# An antibody against the strand and helix surface of AF_2093

The antibody covered a patch of AF_2093, an uncharacterized protein from Archaeoglobus fulgidus, where short strands and their connecting turn lie beside a helix. Hydrophobic side chains shared this surface with lysines and acidic residues, and a separate loop formed one edge. All structures and outcomes described here were predicted by computation, and none was measured.

Target sequence: MDVEIVEELSKMLAGRKAVTEEEIRRKAIRCALKIMGARLVGIDAELIEDVTCSLIDCPITLKSLHFSEKVKIGDVLFYHPHVIKPEKEDFEQAYFEYKQSKKFLDAFDIMREVTDRFFEGYEAEGRYMRKYTKDGRNYYAFFSTIDDTFEDVDIHLRMVDEVDGDYVVIVPTENELNPFLKFFKQYSEDAKRAGLKIWVVNPDEKTIDPFIGYPKDFRLLKGFKN

Starting antibody Fv: VH: EVQLVESGGGLVKPGGSLRLSCAASGFTFRVYWMSWVRQAPGKGLEWVGRIKTEEDGGTTDYAAPVKGRFTISRDDSKNTLYLQMNSLKTEDTAVYYCTRSYPMSKGDPLDYWGQGTLVTVSS VL: DIVMTQSPDSLAVSLGERATINCKSSQSVLLSSDERNYLAWYQQKPGQPPKLLMYWASELEKGVPDRFSGSGSGAEFTLTISSLQAEDVAIYYCQQYYSTYTFGGGTKVEIK

This is the structural model for those sequences.
């Protein structure tokens, strides 16, 4: 279990009075990317579970937040620190994050399936950072959302230079176009200049489309919408 | 600051129609369920109907006295809730309030209310 | 429909005295899966819209003074104002949100 990831996640959640396990897991994946950098393929399910549990059950550092108390509202289980009683607005914030996190986590296996199919014939390894290799060419795929990618853009720009190959962020479709338009307006030129790719999976149609950046290998172009 | 501002109220004859609007600001409208609640002069509160978010299916529910005559709709791009009232009756005379709930559980309280708009149905 | 019945219809209380308002539902509004009562209280001052006062039977909305308290479970609920203030003159409504919404008939609170 990586103490650095737990401490970074605790900083990300600082000031929060209520959270869900789903939000913790989603954000743990983002913190693992930030801390592990060049070890991207090492972000696996066991690591994320251990980091998530350390905030809920068994803190591994003095700087860790500990969300020890449980509150169920409807069908959703919330967690909060022992000494803090959350207000309605705190649960509403946590629920908003829960829905975003659940959407991502529910779509994750489908995004991986679609991306694996796009890279048919490549050797694949890793889970949340998935490396595809063929004929000495590497693609590093990181699964996220467009809103999280907007917030983490500097991390993703760094990753383009750190990996040996191409770096692509895979995100699911959203109900509205606004998050994609916001990213495009603010960061599309920086992303294109740096070589950052962002591709979009429709989990219902099981399609993949370029939002920013195309693969350099022309043979991969036929895989879009396939 | 959360704001809900109703408009479109006025005097209408029985059998007539009227469309109310509710302009929302200060919060993310598209993630809230929206309701209309009415209050006849000197009387208590009566729920009229509710529209869910697009994510939850965009469906509507109505109180029995208005079902078939009233239609609730929303435009998330304009942050606006609507109430189309047809075949109006004198018993529909009331102040109509726009109100919201954050859909976190089986049902949720109505945590912000507009100032209301008066609809008078009279010959 | 879940019918909500309030008592009394009106209540006159001296400044600084306790006011008690009762609310009954025709069926339980307690959800077994989360063990919560889907019951809210609203305050409506003259010429103003209703304002959420309390939810889940006993949780105060932000900014509501702690002289307001709620109790009860299942089908019987009570709103208590421990020490009535001049600004508490209003009509109080209970409301279930277990299955759509229904309101009680209201209780008018006045200073004696």
């Amino acid at each position: 279990m990586d103490v650095e990831i737990v401490e970074e996640l605790s900083k990300m959640l600082a000031g929060r009075k209520a959270v869900t396990e789903e939000e913790i897991r989603r954000k743990a994946i983002r913190c693992a990317l930030k801390i592990m950098g060049a070890r991207l393929v090492g972000i696996d399910a066991e690591l994320i579970e251990d980091v998530t549990c350390s905030l809920i059950d068994c803190p591994i550092t003095l700087k860790s937040l500990h969300f020890s108390e449980k509150v169920k509202i409807g069908d959703v289980l919330f967690y909060h620190p022992h000494v803090i009683k959350p207000e309605k607005e705190d649960f509403e914030q946590a629920y908003f994050e829960y829905k975003q996190s659940k959407k991502f986590l529910d779509a994750f296996d489908i995004m991986r399936e679609v991306t694996d199919r796009f890279f048919e014939g490549y050797e694949a390894e890793g889970r949340y950072m998935r490396k595809y290799t063929k004929d000495g060419r590497n693609y590093y795929a990181f699964f996220s959302t467009i809103d999280d990618t907007f917030e983490d853009v500097d991390i993703h720009l760094r990753m383009v230079d750190e990996v040996d190959g191409d770096y692509v962020v895979i995100v699911p479709t959203e109900n509205e176009l606004n998050p994609f338009l916001k990213f495009f307006k603010q960061y599309s030129e920086d992303a294109k200049r740096a070589g950052l790719k962002i591709w979009v999976v429709n989990p219902d149609e099981k399609t993949i489309d370029p939002f920013i950046g195309y693969p350099k290998d022309f043979r991969l172009l036929k895989g879009f919408k396939n | 600051e959360v704001q809900l501002v109703e408009s479109g109220g006025g005097l209408v004859k029985p059998g007539g129609s009227l469309r109310l609007s509710c302009a929302a600001s200060g919060f993310t409208f598209r993630v809230y369920w929206m309701s209309w609640v009415r209050q006849a002069p000197g009387k208590g509160l009566e729920w009229v109907g509710r529209i869910k978010t697009e994510e939850d299916g965009g469906t509507t529910d109505y109180a029995a006295p208005v079902k078939g005559r009233f239609t609730i709709s929303r435009d998330d791009s304009k942050n606006t809730l609507y109430l189309q009232m047809n075949s109006l009756k004198t018993e529909d005379t009331a102040v109509y309030y726009c109100t919201r709930s954050y859909p976190m559980s089986k049902g949720d309280p109505l945590d912000y209310w507009g100032q209301g708009t008066l609809v008078t149905v009279s010959s | 429909d879940i019918v909500m019945t309030q008592s009394p219809d009106s209540l006159a209380v001296s400044l600084g005295e306790r006011a008690t308002i009762n609310c009954k539902s025709s069926q339980s509004v307690l959800l077994s899966s989360d063990e919560r009562n889907y019951l809210a209280w609203y305050q409506q001052k003259p010429g103003q819209p209703p304002k959420l006062l309390m939810y889940w039977a006993s949780e105060l909305e932000k900014g509501v003074p702690d002289r307001f308290s709620g109790s009860g479970s299942g089908a019987e609920f009570t709103l208590t104002i421990s020490s009535l203030q001049a600004e508490d003159v209003a009509i109080y409504y209970c409301q279930q949100y277990y299955s759509t919404y229904t309101f009680g008939g209201g209780t008018k609170v006045e200073i004696k």

HC and LC mark the antibody's heavy and light chains, each numbered sequentially. Each trial was compared with the reference, the best design up to that point.

## The light chain against the turn and helix

Trial 1 introduced HC p.Pro103Ile / LC p.Glu61Asp, and predicted affinity decreased. LC Glu61 had formed a salt bridge with target Lys88, whereas the shorter aspartate held no lasting contact. HC Ile103, like the proline, only grazed target Tyr95. The lost bridge may have outweighed new heavy-chain contacts elsewhere, but neither swap was tested alone.

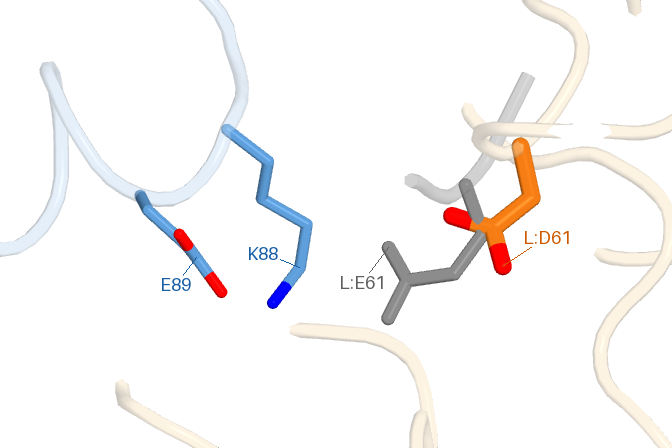
LC p.Glu61Asp is shown with target Lys88 and Glu89, with the old side chain gray, the new one orange and target residues blue. Only one of the repeated predictions is pictured each time, with dashes for its possible hydrogen bonds; the discussion ignores those that don't recur across predictions.

In trial 2, LC p.Tyr38Ile was expected to reduce affinity sharply. This CDR-L1 tyrosine had only brushed target Gly74, yet the variant could not be placed reliably on the target. So slight a contact did not explain the loss; perhaps the ring supported neighbouring loops.

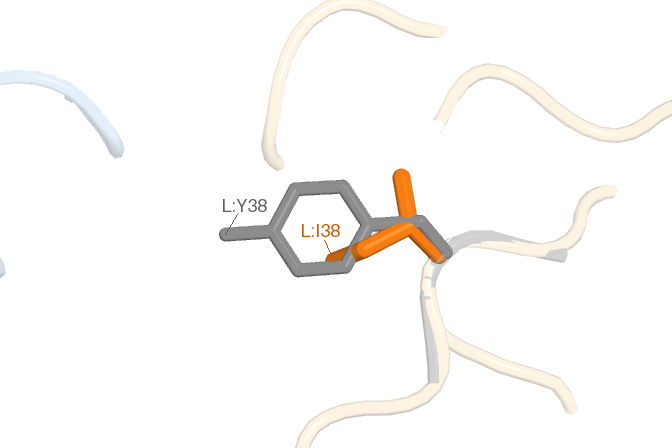
LC p.Tyr38Ile is shown with the old binder overlaid on the new pose and no target residue near enough to draw.

With LC p.Tyr55Ala in trial 3, predicted affinity fell steeply. The framework tyrosine had rested against target Lys88 and hydrogen-bonded to its backbone. Alanine lacked both ring and hydroxyl, a likely reason that no dependable binding arrangement emerged.

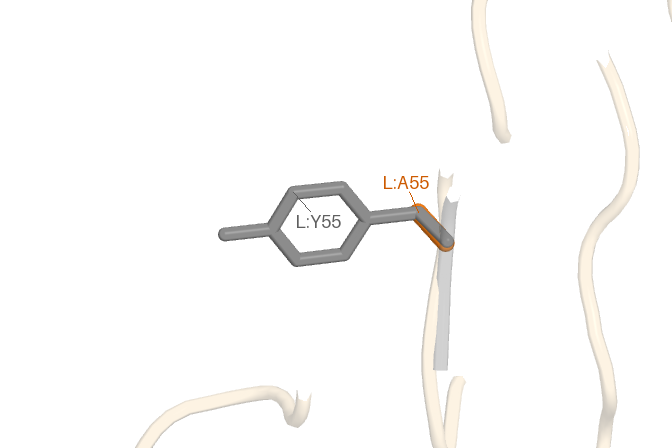
LC p.Tyr55Ala appears with the old binder superimposed on the new pose and no target residue within drawing range.

Trial 4 combined LC p.Leu31Phe / LC p.Asp34Leu and greatly decreased predicted affinity. In CDR-L1, Leu31 had made no stable contact, while Asp34 had lain against target Lys72, Ile73 and Gly74, hydrogen-bonding to the glycine backbone. The variant's placement was uncertain. A leucine side chain could not supply that bond, although the phenylalanine may also have contributed.

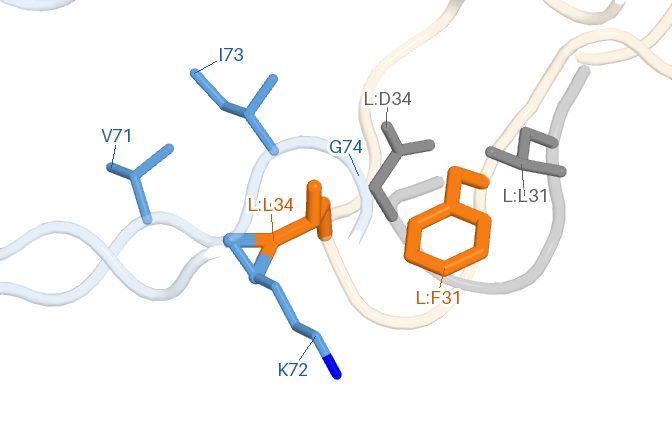
LC p.Leu31Phe / LC p.Asp34Leu is shown with target Val71, Lys72, Ile73 and Gly74.

Trial 5 combined HC p.Val31Tyr / LC p.Leu31Tyr, and predicted affinity increased. In CDR-H1, Tyr31 packed against target Phe96, which valine had scarcely reached. LC Tyr31 met target Gly74 and Asp75 and hydrogen-bonded to the aspartate, while nearby LC Ser33 gained bonds to target Lys72 and Asp75. The longer aromatic side chains plausibly filled gaps at either site or both. This variant replaced the starting design as the reference.

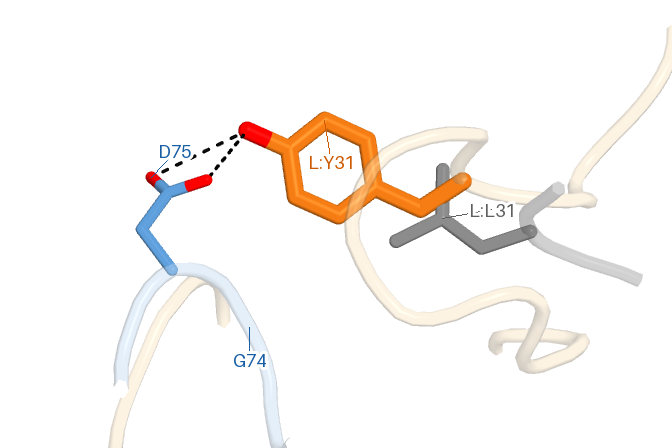
LC p.Leu31Tyr is shown beside target Gly74 and Asp75.

## The hydrophobic centre and its borders

In trial 6, HC p.Glu54Lys / HC p.Met104Phe was expected to enhance affinity slightly. The CDR-H2 swap removed a negative charge beside target Glu176 and added a hydrogen bond to the backbone of target Asn175. In CDR-H3, Phe104 kept methionine's contacts with target Ile73, Phe91 and Tyr95 and also touched Glu92. Salt bridges lost by HC Arg30 and HC Asp111 may have limited the gain. Both swaps were carried forward.

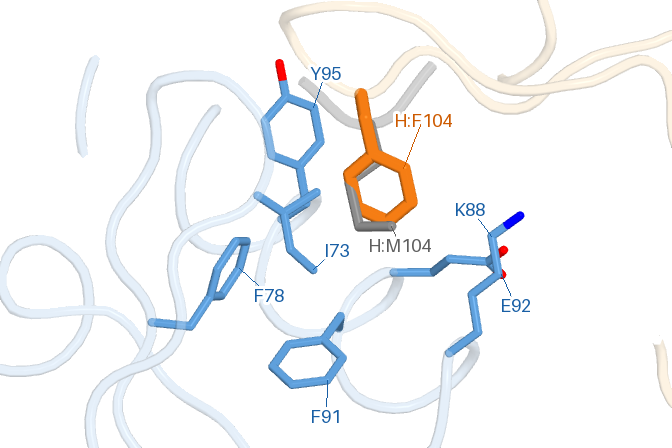
HC p.Met104Phe is shown among target Ile73, Phe78, Lys88, Phe91, Glu92 and Tyr95.

HC p.Ser105Val / HC p.Asp108Tyr, in trial 7, left predicted affinity essentially unchanged. HC Val105 exchanged hydrogen bonds to target Asp75 and Tyr95 for packing against Gly74, Val76 and Tyr95. HC Tyr108 gave up a salt bridge to target Lys88 and a like-charge approach to Glu92, instead packing and hydrogen-bonding with both. Gains and losses apparently cancelled, and the reference stood.

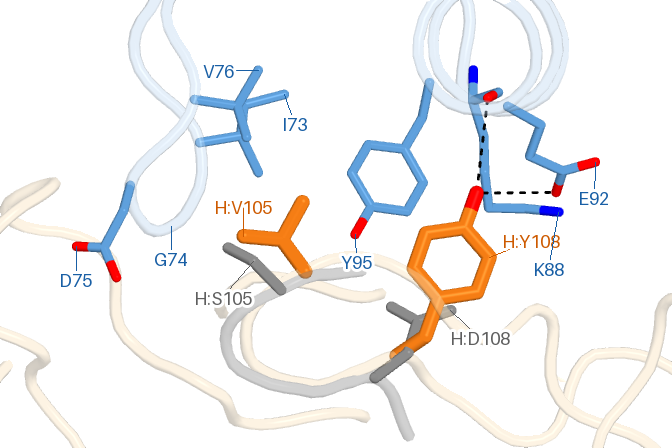
HC p.Ser105Val / HC p.Asp108Tyr appears with target Ile73 through Val76, Lys88, Glu92 and Tyr95.

Trial 8 tested LC p.Asp34Ser, and predicted affinity decreased sharply. The aspartate's fit against target Lys72 through Gly74 gave way to an unreliable placement of the antibody. This single swap suggested that polarity alone was insufficient there, and that the carboxylate's reach or charge mattered.

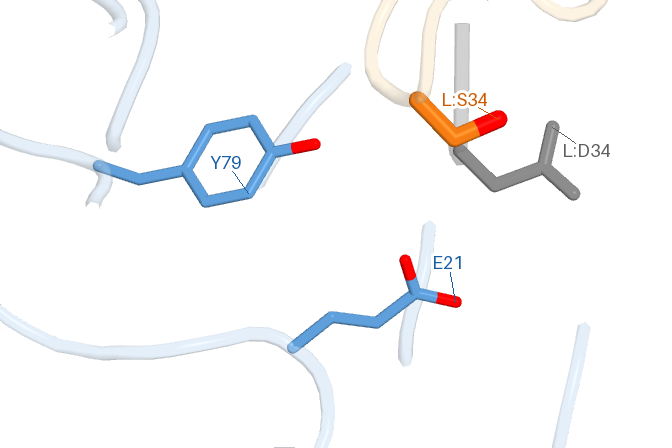
LC p.Asp34Ser is shown with target Glu21 and Tyr79, with the old binder overlaid on the new pose.

In trial 9, HC p.Ser105Ile / HC p.Asp108Gln was expected to reduce affinity. HC Ile105 spread across the target's turn, Phe78 and Tyr95, but lost serine's bond to the Asp75 backbone. HC Gln108 surrendered the bridge to target Lys88 without finding another partner, and LC Tyr55 no longer packed against that lysine. The added hydrophobic contact seemingly failed to repay these losses.

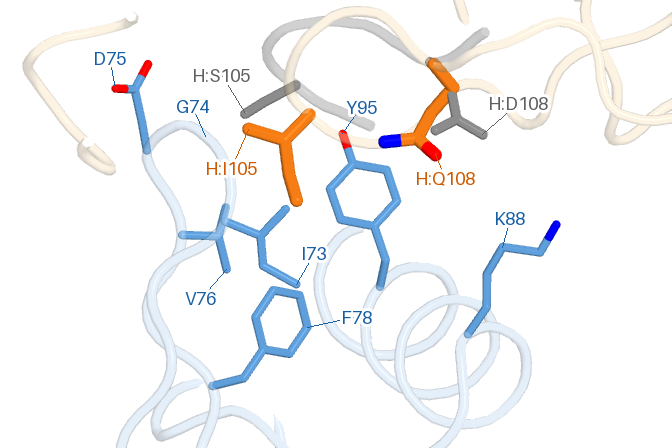
HC p.Ser105Ile / HC p.Asp108Gln is shown with target Ile73 through Val76, Phe78, Lys88 and Tyr95.

## The charged helix and neighbouring turn

Trial 10 introduced HC p.Asp56Thr / HC p.Tyr102Trp, with a large decrease in predicted affinity. HC Asp56 had paired with target Lys99, while HC Tyr102 had lain against target Glu92 and Tyr95 and bonded to the Glu92 backbone. The new complex was too uncertain to interpret. Lost charge, excess bulk or both could have been responsible.

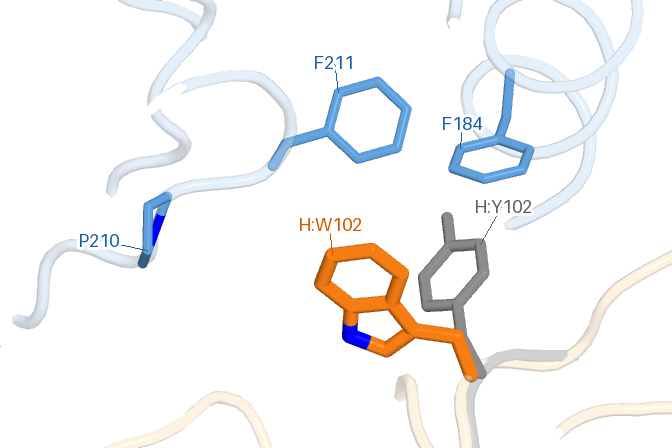
HC p.Tyr102Trp appears with target Phe184, Pro210 and Phe211, with the old binder superimposed on the new pose.

In trial 11, HC p.Pro103Asp / HC p.Asp108Trp was expected to enhance affinity. HC Asp103 formed a salt bridge with target Lys99, which proline had only skimmed, although HC Asp56 lost its own bridge there. HC Trp108 traded the bridge to target Lys88 for packing across Ile73, Lys88, Phe91 and Glu92, plus a hydrogen bond to Glu92. An indole, broad and able to donate a hydrogen bond, seemed suited to this partly hydrophobic, partly charged site. The pair shared the credit and entered the reference.

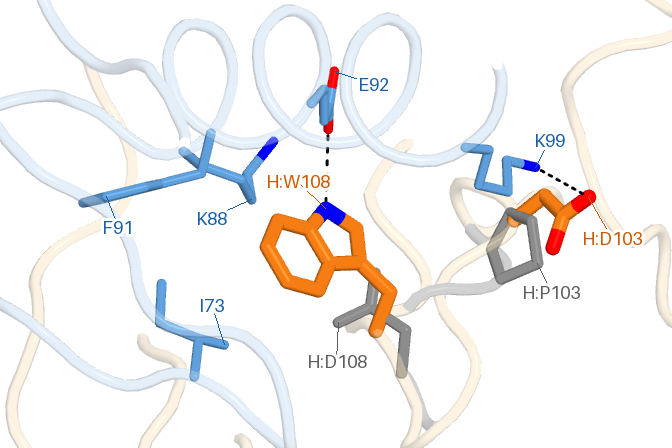
HC p.Pro103Asp / HC p.Asp108Trp is shown with target Ile73, Lys88, Phe91, Glu92 and Lys99.

After HC p.Tyr102Met / HC p.Trp108Phe in trial 12, predicted affinity decreased. HC Phe108 still touched target Ile73, Lys88 and Phe91, and HC Met102 lay against target Glu92 and Tyr95. Both positions, however, lost their hydrogen bonds to target Glu92, suggesting that packing alone was an incomplete substitute.

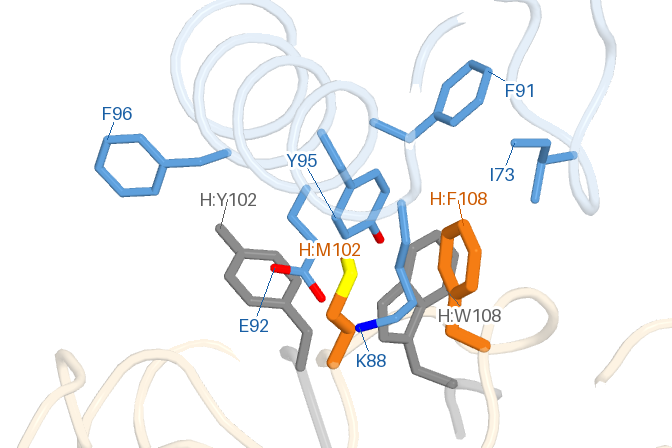
HC p.Tyr102Met / HC p.Trp108Phe appears with target Ile73, Lys88, Phe91, Glu92, Tyr95 and Phe96.

Trial 13 paired HC p.Tyr31Val / LC p.Ser33Trp, and predicted affinity held about level. Valine maintained contact with target Phe96, while tryptophan replaced serine's hydrogen bonds with packing against target Lys72, Gly74, Asp75 and Val76. Either both sites were tolerant or the effects offset each other. Neither swap was kept.

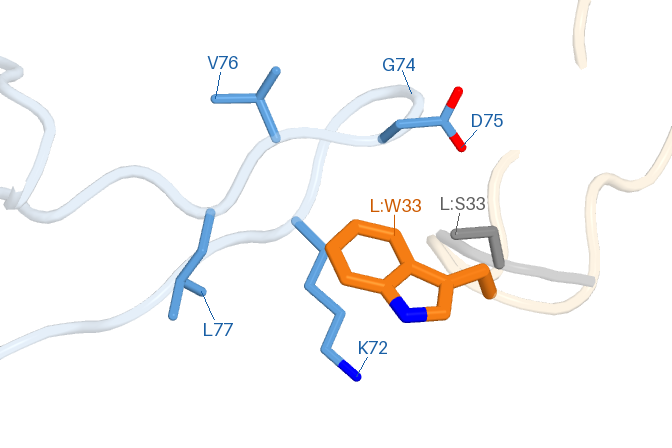
LC p.Ser33Trp is shown beside target Lys72 and Gly74 through Leu77.

In trial 14, HC p.Lys106His / HC p.Trp108Lys was expected to reduce affinity greatly. HC His106 retained little of lysine's contact with target Gly74. HC Lys108 made a salt bridge with target Glu92 but lost the indole's broad packing, and HC Asp103 lost its bridge to target Lys99. The new charge pair probably could not replace the aromatic surface, though the two swaps were not separated.

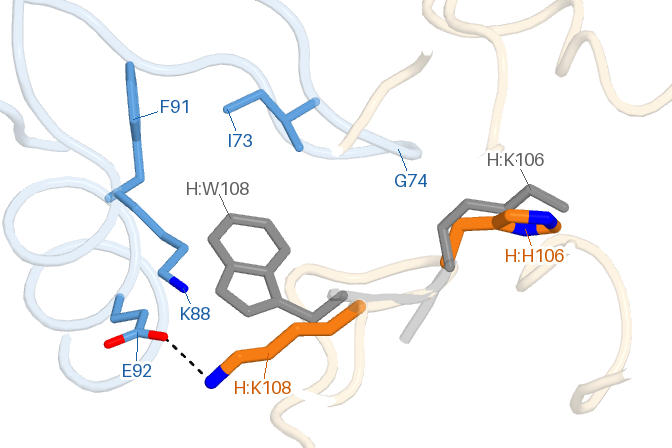
HC p.Lys106His / HC p.Trp108Lys is shown with target Ile73, Gly74, Lys88, Phe91 and Glu92.

## The whole interface

The best design came from trial 11, with predicted affinity far above that of the start. It carried HC p.Val31Tyr / HC p.Glu54Lys / HC p.Pro103Asp / HC p.Met104Phe / HC p.Asp108Trp / LC p.Leu31Tyr.

Final antibody Fv: VH: EVQLVESGGGLVKPGGSLRLSCAASGFTFRYYWMSWVRQAPGKGLEWVGRIKTKEDGGTTDYAAPVKGRFTISRDDSKNTLYLQMNSLKTEDTAVYYCTRSYDFSKGWPLDYWGQGTLVTVSS VL: DIVMTQSPDSLAVSLGERATINCKSSQSVLYSSDERNYLAWYQQKPGQPPKLLMYWASELEKGVPDRFSGSGSGAEFTLTISSLQAEDVAIYYCQQYYSTYTFGGGTKVEIK

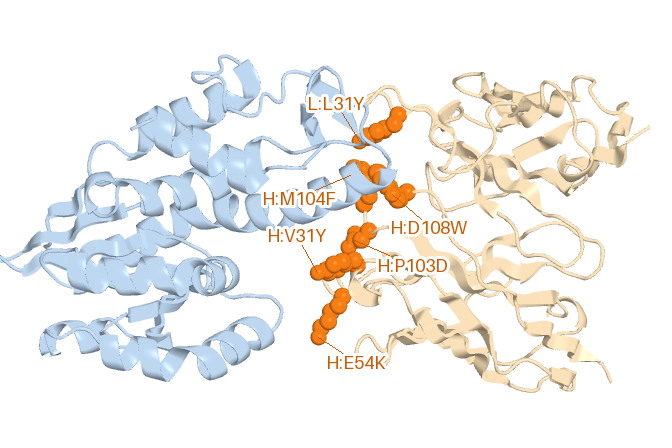
The final complex is shown with the target pale blue, the binder pale orange and side chains that differ from the start as orange spheres.

The predictions favored designs with aromatic side chains over target Ile73 and the adjacent helix: HC Phe104, and HC Trp108 with its hydrogen bond to target Glu92. Around them lay complementary charges, with HC Asp103 facing target Lys99 and HC Lys54 facing target Glu176, and hydrogen-bonding tyrosines at LC 31 and HC 102. All these preferences rested on paired swaps.

Single swaps gave the clearest support for keeping LC Asp34 and LC Tyr38 at the target's turn, and LC Tyr55 against target Lys88. The predictions disfavored shrinking those residues, and also disfavored variants that stripped HC 108 of its ring or hydrogen bond. Extra packing bought at the cost of existing hydrogen bonds brought no predicted gain in the combinations tried.